How can an antibody grip a surface where polar and charged side chains mingle with scattered greasy ones? It has to cover the nonpolar spots without stranding polar groups away from water. That is the problem posed by this site on a JAB domain-containing protein from Lachnospiraceae. All structures and binding outcomes here are computed, not measured.

Target sequence: MEKEHKLKVVSIRLVDDPPLFSKKPLHTSADAVEVIGEELQKYDRELFCILNLRTNGQVINMNIVSTGTLNAALVHPREVFKSAILSNASDIILIHNHPSGNCAPSSLDVQITENLRKCGELLGIPVKDHIIIGSGKAYYSFVENGLLKQTGKSTGMNIAAEKGMNGQTR

Starting antibody Fv: VH: QVQLQQSGAELVKPGASVKLSCKASGYFSNNQFMNWVRQRPEQGLEWIGWILANVGIIQYNEKFKGKATLTTDTSSSTAYMQLSRLTSEDSAVYFCARLDDEELRFYWGQGTLVTVSA VL: DIVMTQSPATLSVTPGDRVSLSCRASQSIDKKFHWYQQKSHESPRLLIKYTKQLASGIPSRFSGSGSGSDFTLSINSVEPEDVGVYYCQNEDFAKMTFGAGTKLELK

Numbering runs sequentially along each chain. The site comprises the target's N102–S106 loop, a helix carrying S107, V110, Q111 and E114, and nearby Y140, N145 and L147. Each round is compared with the baseline, the best design so far, and its swaps are kept only if they improve on it.

Would a variant with heavy-chain L52R and light-chain D30E be preferred over the baseline?

Result: No, the baseline is predicted to bind far better. Heavy-chain L52 in CDR-H2 rests on target S107, V110 and Q111, and light-chain D30 on target N102, but the variant finds no reliable pose. A long, charged arginine plausibly fits poorly against valine, though either swap could be responsible.

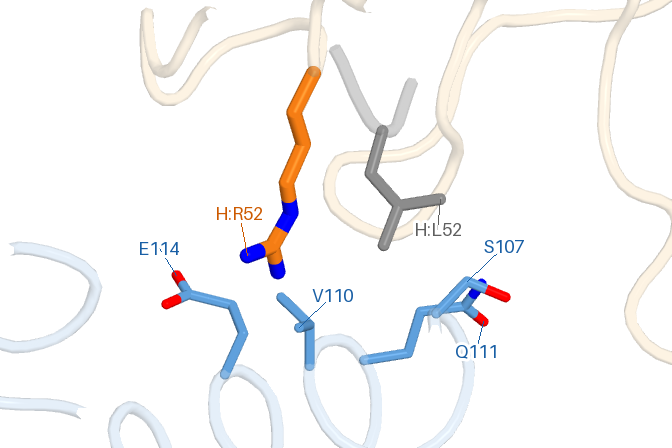
Heavy-chain L52R near target S107, V110, Q111 and E114, with the old side chain gray, the new one orange and the target blue. These views use one predicted model apiece and draw its polar contacts as dashes; the discussion ignores those that don't recur across predictions.

Does heavy-chain Q59W with light-chain D30L improve binding?

Result: No, predicted binding declines sharply. Heavy-chain Q59 lies against target L147, and the variant cannot be placed with confidence. Tryptophan may be too bulky there, or leucine may suit the polar target N102 poorly.

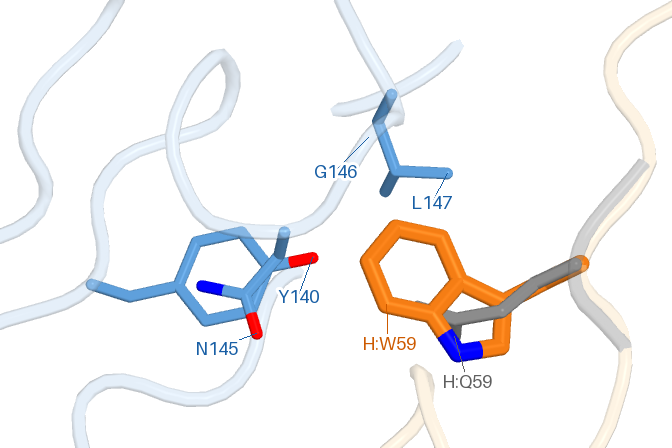
Heavy-chain Q59W, laid onto the baseline pose, near target Y140, N145 and L147.

Do light-chain D92S and F93A push affinity up or down?

Result: Down, in the prediction. Both sit in CDR-L3, and position 92 only grazes target A104 either way. The F93 ring covers target C103, A104 and Y140, whereas alanine just brushes A104 and P105. The pose shifts, and heavy-chain N31 trades its backbone hydrogen bond to target S107 for contacts farther along the helix.

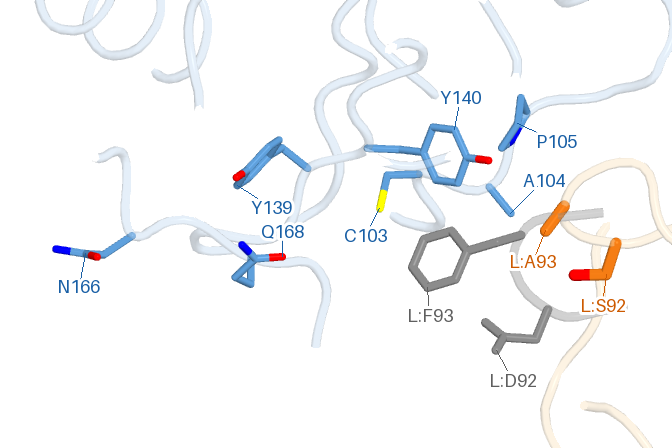
Light-chain F93A and D92S near target C103, A104, P105 and Y140.

Would heavy-chain I58V with light-chain F93Y be favored over the baseline?

Result: No, neither is predicted to bind better. Heavy-chain position 58 hardly reaches target L147 with either residue. Tyrosine keeps a ring against target C103 and Y140 and exchanges A104 for Q168, with no evident benefit.

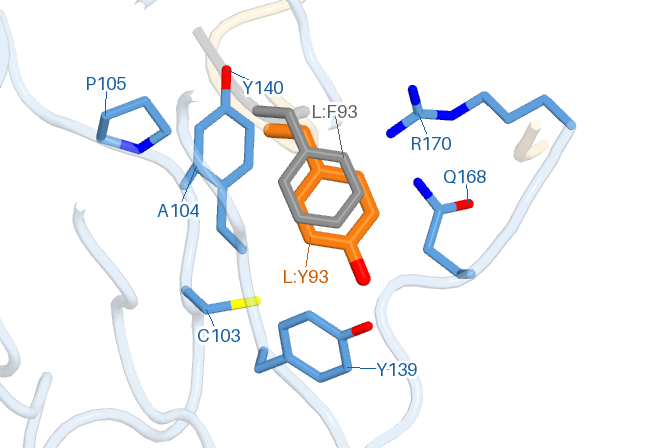
Light-chain F93Y near target C103, A104, Y140 and Q168.

Is binding improved by heavy-chain F33Y and light-chain F93L?

Result: No, modelled binding falls steeply, and no dependable pose remains. Heavy-chain F33 in CDR-H1 sits on target S106, S107 and V110, where an added hydroxyl may lack room. The light chain loses its ring too, so the cause is uncertain.

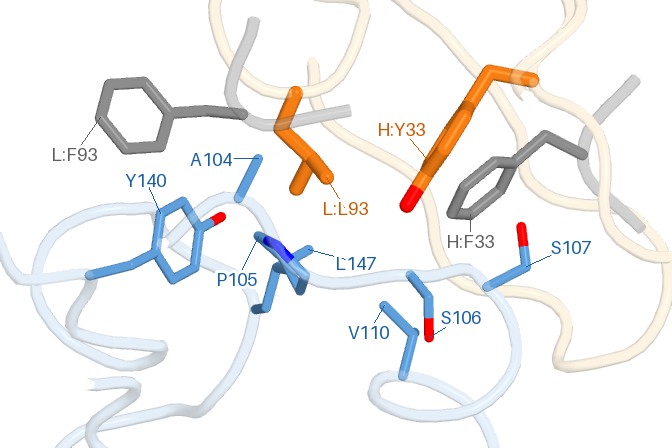
Light-chain F93L and heavy-chain F33Y near target A104, S106, S107, V110 and Y140.

Which way do heavy-chain N54S and I57V move affinity?

Result: Up, by prediction, and this becomes the baseline. In CDR-H2, serine gives up the hydrogen bond from N54 to target Q111, while heavy-chain N31 gains one to that residue. Valine keeps isoleucine's contacts with target V110 and E114. Smaller side chains may let the loop settle more comfortably, but neither swap is tested alone.

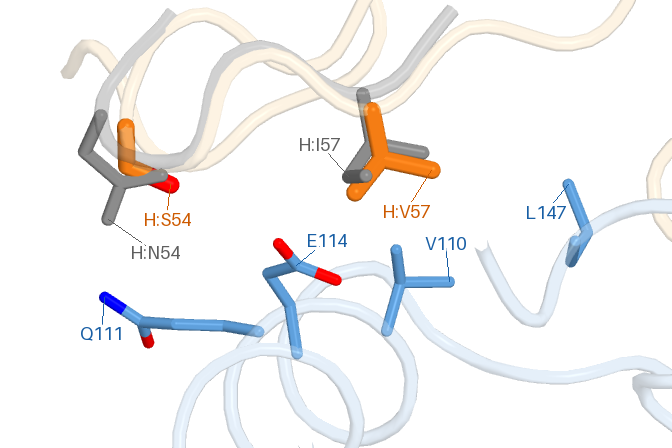
Heavy-chain I57V and N54S near target V110, Q111 and E114.

Would heavy-chain S54L with light-chain F93G be preferred?

Result: No, the two designs are predicted to bind about equally. Leucine leans on target Q111, which serine only skims, but heavy-chain N31 loses its new hydrogen bond. Glycine gives up the ring's packing on target Y140, while light-chain D30 gains a hydrogen bond to target N102. Gains and losses may cancel, and the ring is apparently not indispensable.

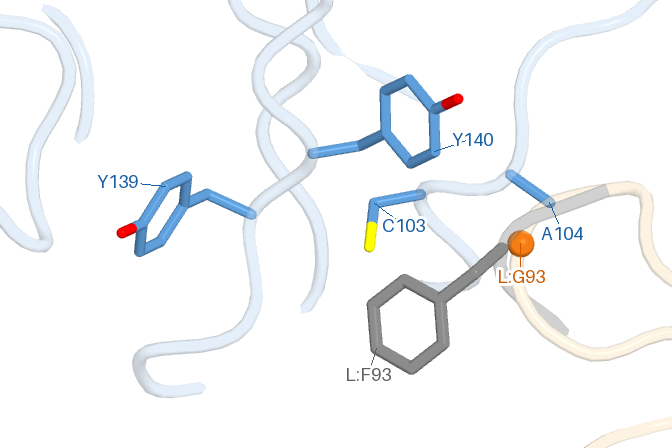
Light-chain F93G near target C103, A104 and Y140.

Does binding improve with heavy-chain V57E and light-chain E91R?

Result: No, computed binding is much weaker, with no credible pose. Heavy-chain V57 touches target V110 and E114, so glutamate would bring its charge up against a nonpolar group and a like charge. That is a likely cause, though the charge reversal at light-chain 91, on the fringe of target A104, may contribute.

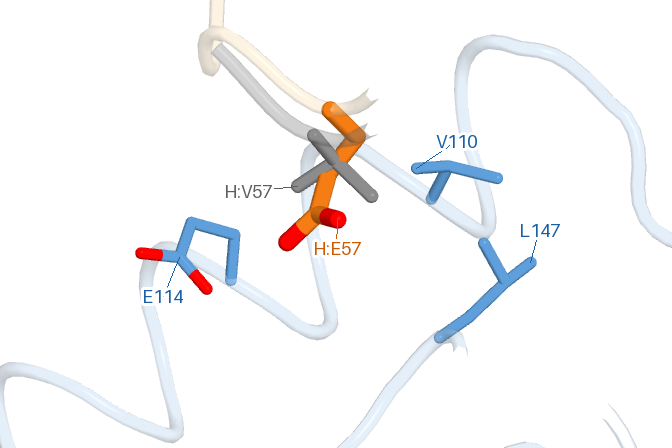
Heavy-chain V57E near target V110, E114 and L147.

Do heavy-chain F33L and G56N raise or lower affinity?

Result: Neither, the prediction suggests. Position 56 has no lasting target contact before or after. Leucine keeps target S107 and V110 but exchanges S106 for Q111 as the pose shifts. Heavy-chain N31 loses its hydrogen bonds to target S107 and Q111, while heavy-chain N30 and N31 form new ones to target K118 and N115, perhaps compensating.

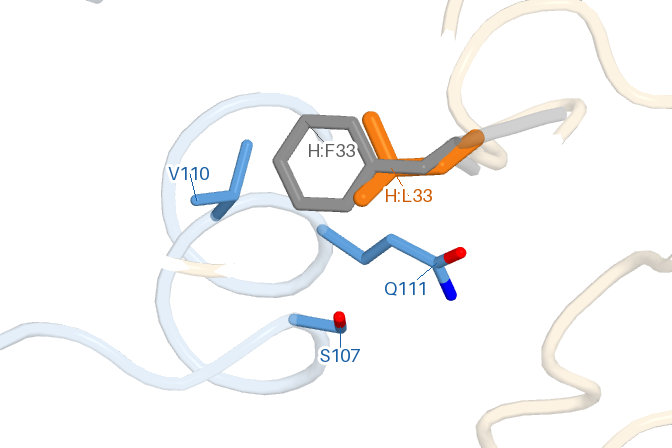
Heavy-chain F33L, with the old binder laid onto the new pose, near target S107, V110 and Q111.

Would heavy-chain F33S with light-chain K95R engage the target better than the baseline?

Result: No, the baseline is predicted to bind much better, and the variant has no trustworthy pose. Light-chain K95 is only marginally in touch with target N145, and arginine keeps its charge. Suspicion therefore falls mainly on serine, which is too small and polar to replace a ring over target V110.

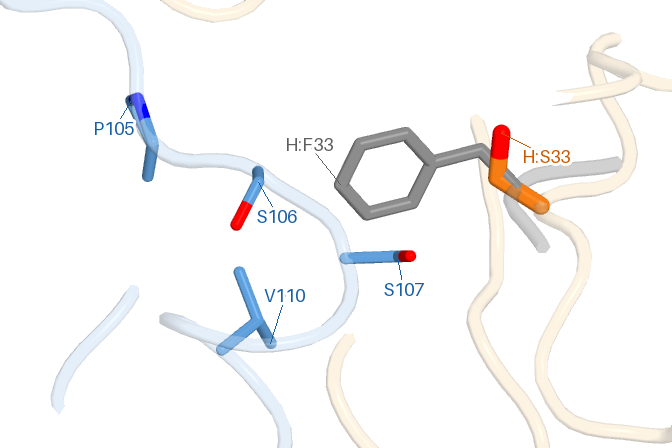
Heavy-chain F33S, laid onto the baseline pose, near target S106, S107 and V110.

Has binding improved with heavy-chain F33T and light-chain F93V?

Result: No, predicted binding drops a long way. Threonine only grazes target S107, leaving S106 and V110, and valine loses target Y140. The pose moves, separating heavy-chain N31 from target S107 and light-chain A94 from target P105. These short, branched residues seem unable to span the gaps the rings leave.

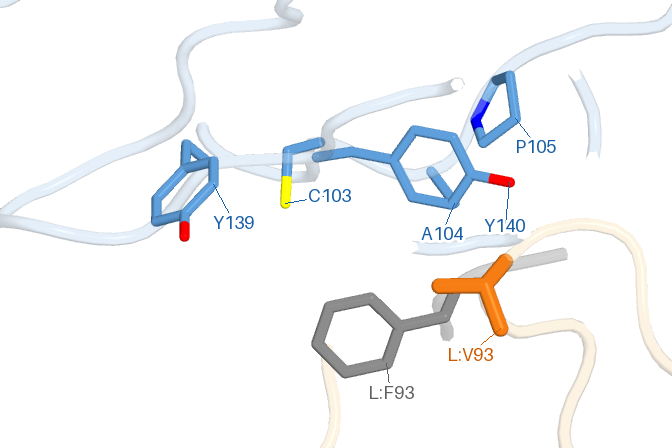
Light-chain F93V near target A104, P105 and Y140.

Do heavy-chain F33A and light-chain F93L send affinity up or down?

Result: Far down, as modelled, with no convincing pose. The rings facing target V110 and Y140 are again both gone. Since an earlier variant copes without the light-chain ring, the cavity at heavy-chain 33 is the likelier cause.

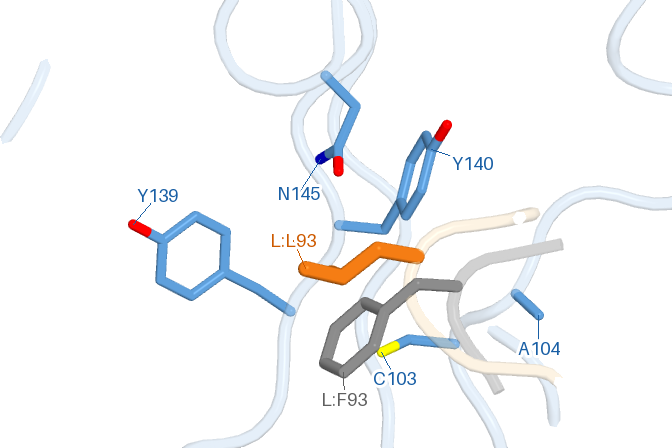
Light-chain F93L, laid onto the baseline pose, near target C103, A104 and Y140.

Would heavy-chain L52F with light-chain F93K be the preferred binder?

Result: No, the baseline is expected to bind better. Phenylalanine meets target S107, V110 and Q111 as leucine does, while lysine leaves target Y140 for C103 and T169. Despite new contacts elsewhere, heavy-chain W50 loses target V110 and heavy-chain N31 loses its backbone bond to target S107. The larger ring may crowd its neighbors, or lysine may be the poor fit.

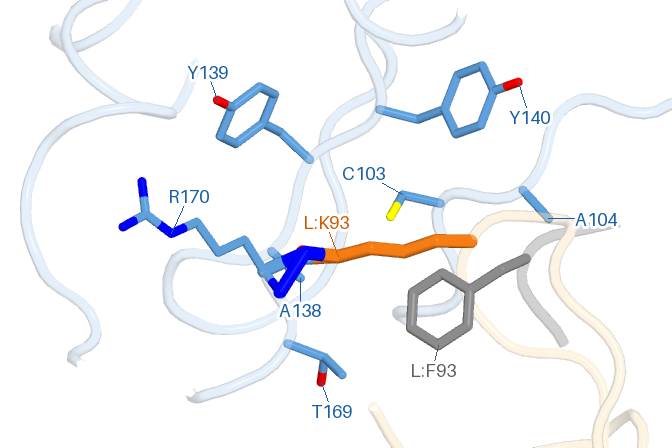
Light-chain F93K near target C103, Y140 and T169.

Do light-chain T51A and A94I improve binding?

Result: Yes, predicted binding improves, and this becomes the baseline. Position 51 in CDR-L2 has no stable target contact either way. Position 94 stays on target P105, where isoleucine offers the proline ring more nonpolar surface. Light-chain F93 also regains target A104, although heavy-chain N31 loses a hydrogen bond to target Q111. A94I is the likelier contributor, but it is not isolated.

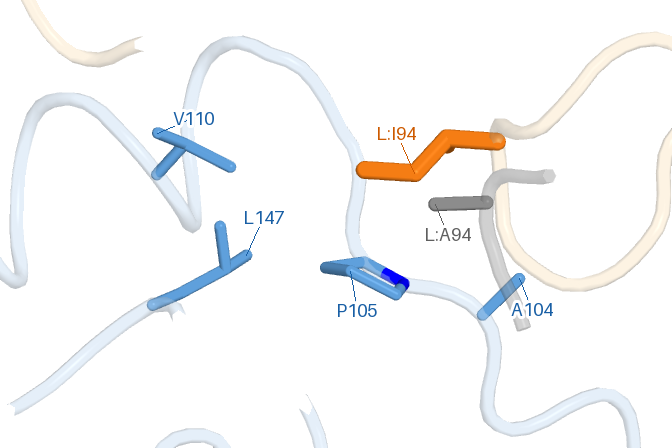
Light-chain A94I near target A104, P105, V110 and L147.

Does affinity rise or fall with heavy-chain L52I and light-chain D92N?

Result: It holds about level in the model. Isoleucine covers target S107 and V110 just as leucine does, and light-chain 92 stays clear of the target. Heavy-chain N31 loses its packing on target S107 at no apparent cost.

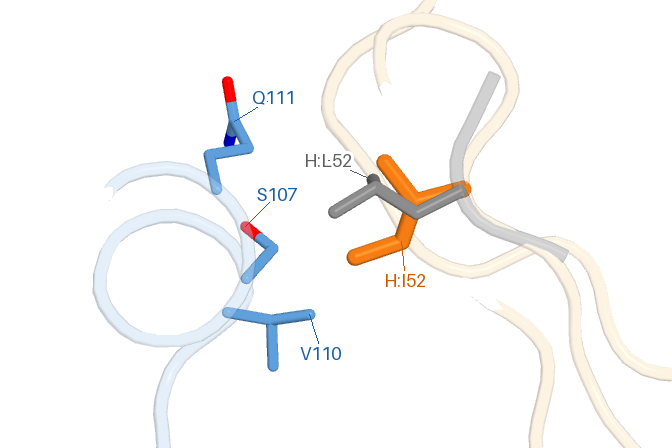
Heavy-chain L52I near target S107, V110 and Q111.

Would heavy-chain F33L with V55I be chosen over the baseline?

Result: No, the baseline is predicted to bind far better, and the variant's placement is unresolved. Heavy-chain V55 nestles against target Q111 and E114, where isoleucine may be too large. F33L is tolerated earlier, but with a shifted pose that this background may not allow.

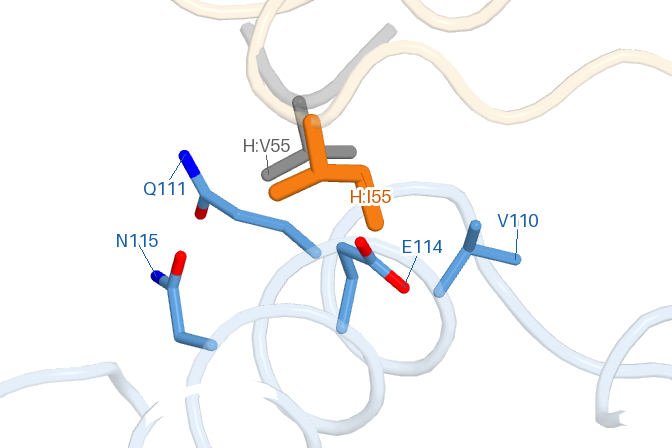
Heavy-chain V55I, laid onto the baseline pose, near target V110, Q111 and E114.

Is binding better with heavy-chain F28D and D101E?

Result: No, predicted binding is on a par. Position 28 makes no consistent target contact. In CDR-H3, glutamate preserves aspartate's hydrogen bonds to the backbone and side chain of target S107 and also reaches S106, while heavy-chain N31 loses its packing on S107. Either acid seems to serve near the start of this helix, where backbone NH groups typically need partners.

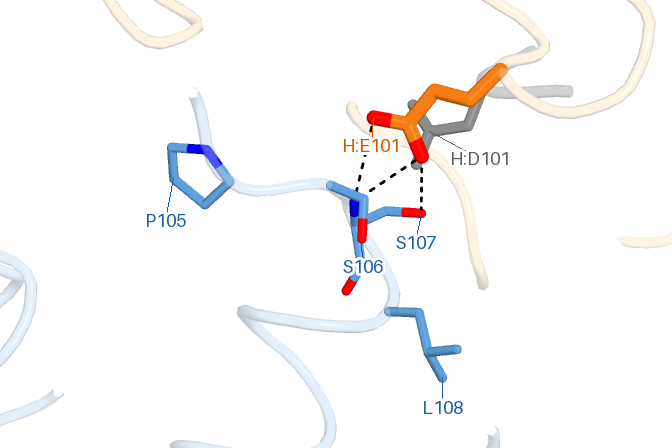
Heavy-chain D101E near target S106, S107 and L108.

The best design overall carries heavy-chain N54S and I57V with light-chain T51A and A94I. It is predicted to bind far better than the start, with a confidently modelled interface.

Final sequence: VH: QVQLQQSGAELVKPGASVKLSCKASGYFSNNQFMNWVRQRPEQGLEWIGWILASVGVIQYNEKFKGKATLTTDTSSSTAYMQLSRLTSEDSAVYFCARLDDEELRFYWGQGTLVTVSA VL: DIVMTQSPATLSVTPGDRVSLSCRASQSIDKKFHWYQQKSHESPRLLIKYAKQLASGIPSRFSGSGSGSDFTLSINSVEPEDVGVYYCQNEDFIKMTFGAGTKLELK

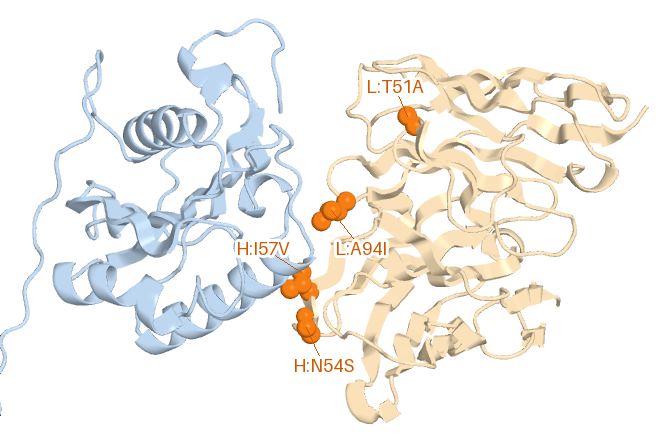
The final complex, with the target pale blue, the binder pale orange and side chains that differ from the start as orange spheres.

What does this target want? The predictions favor nonpolar cover around target V110: phenylalanine at heavy-chain 33, leucine or isoleucine at 52, and compact valines at 55 and 57. Beside these, target S107 takes hydrogen bonds from an acid at heavy-chain 101 and the backbone of N31, while heavy-chain W50 and Q59 cover target L147. Heavy-chain 54 need not hydrogen-bond to target Q111. On the light chain, the predictions favor isoleucine at 94 against target P105 and, less strictly, an aromatic ring at 93 against target Y140.

They argue against small residues at heavy-chain 33, where even leucine is unreliable and tyrosine is suspect, against charge at heavy-chain 52 or 57, and against extra bulk at heavy-chain 52, 55 or 59. Because every swap is tried with a partner, each of these preferences remains an inference.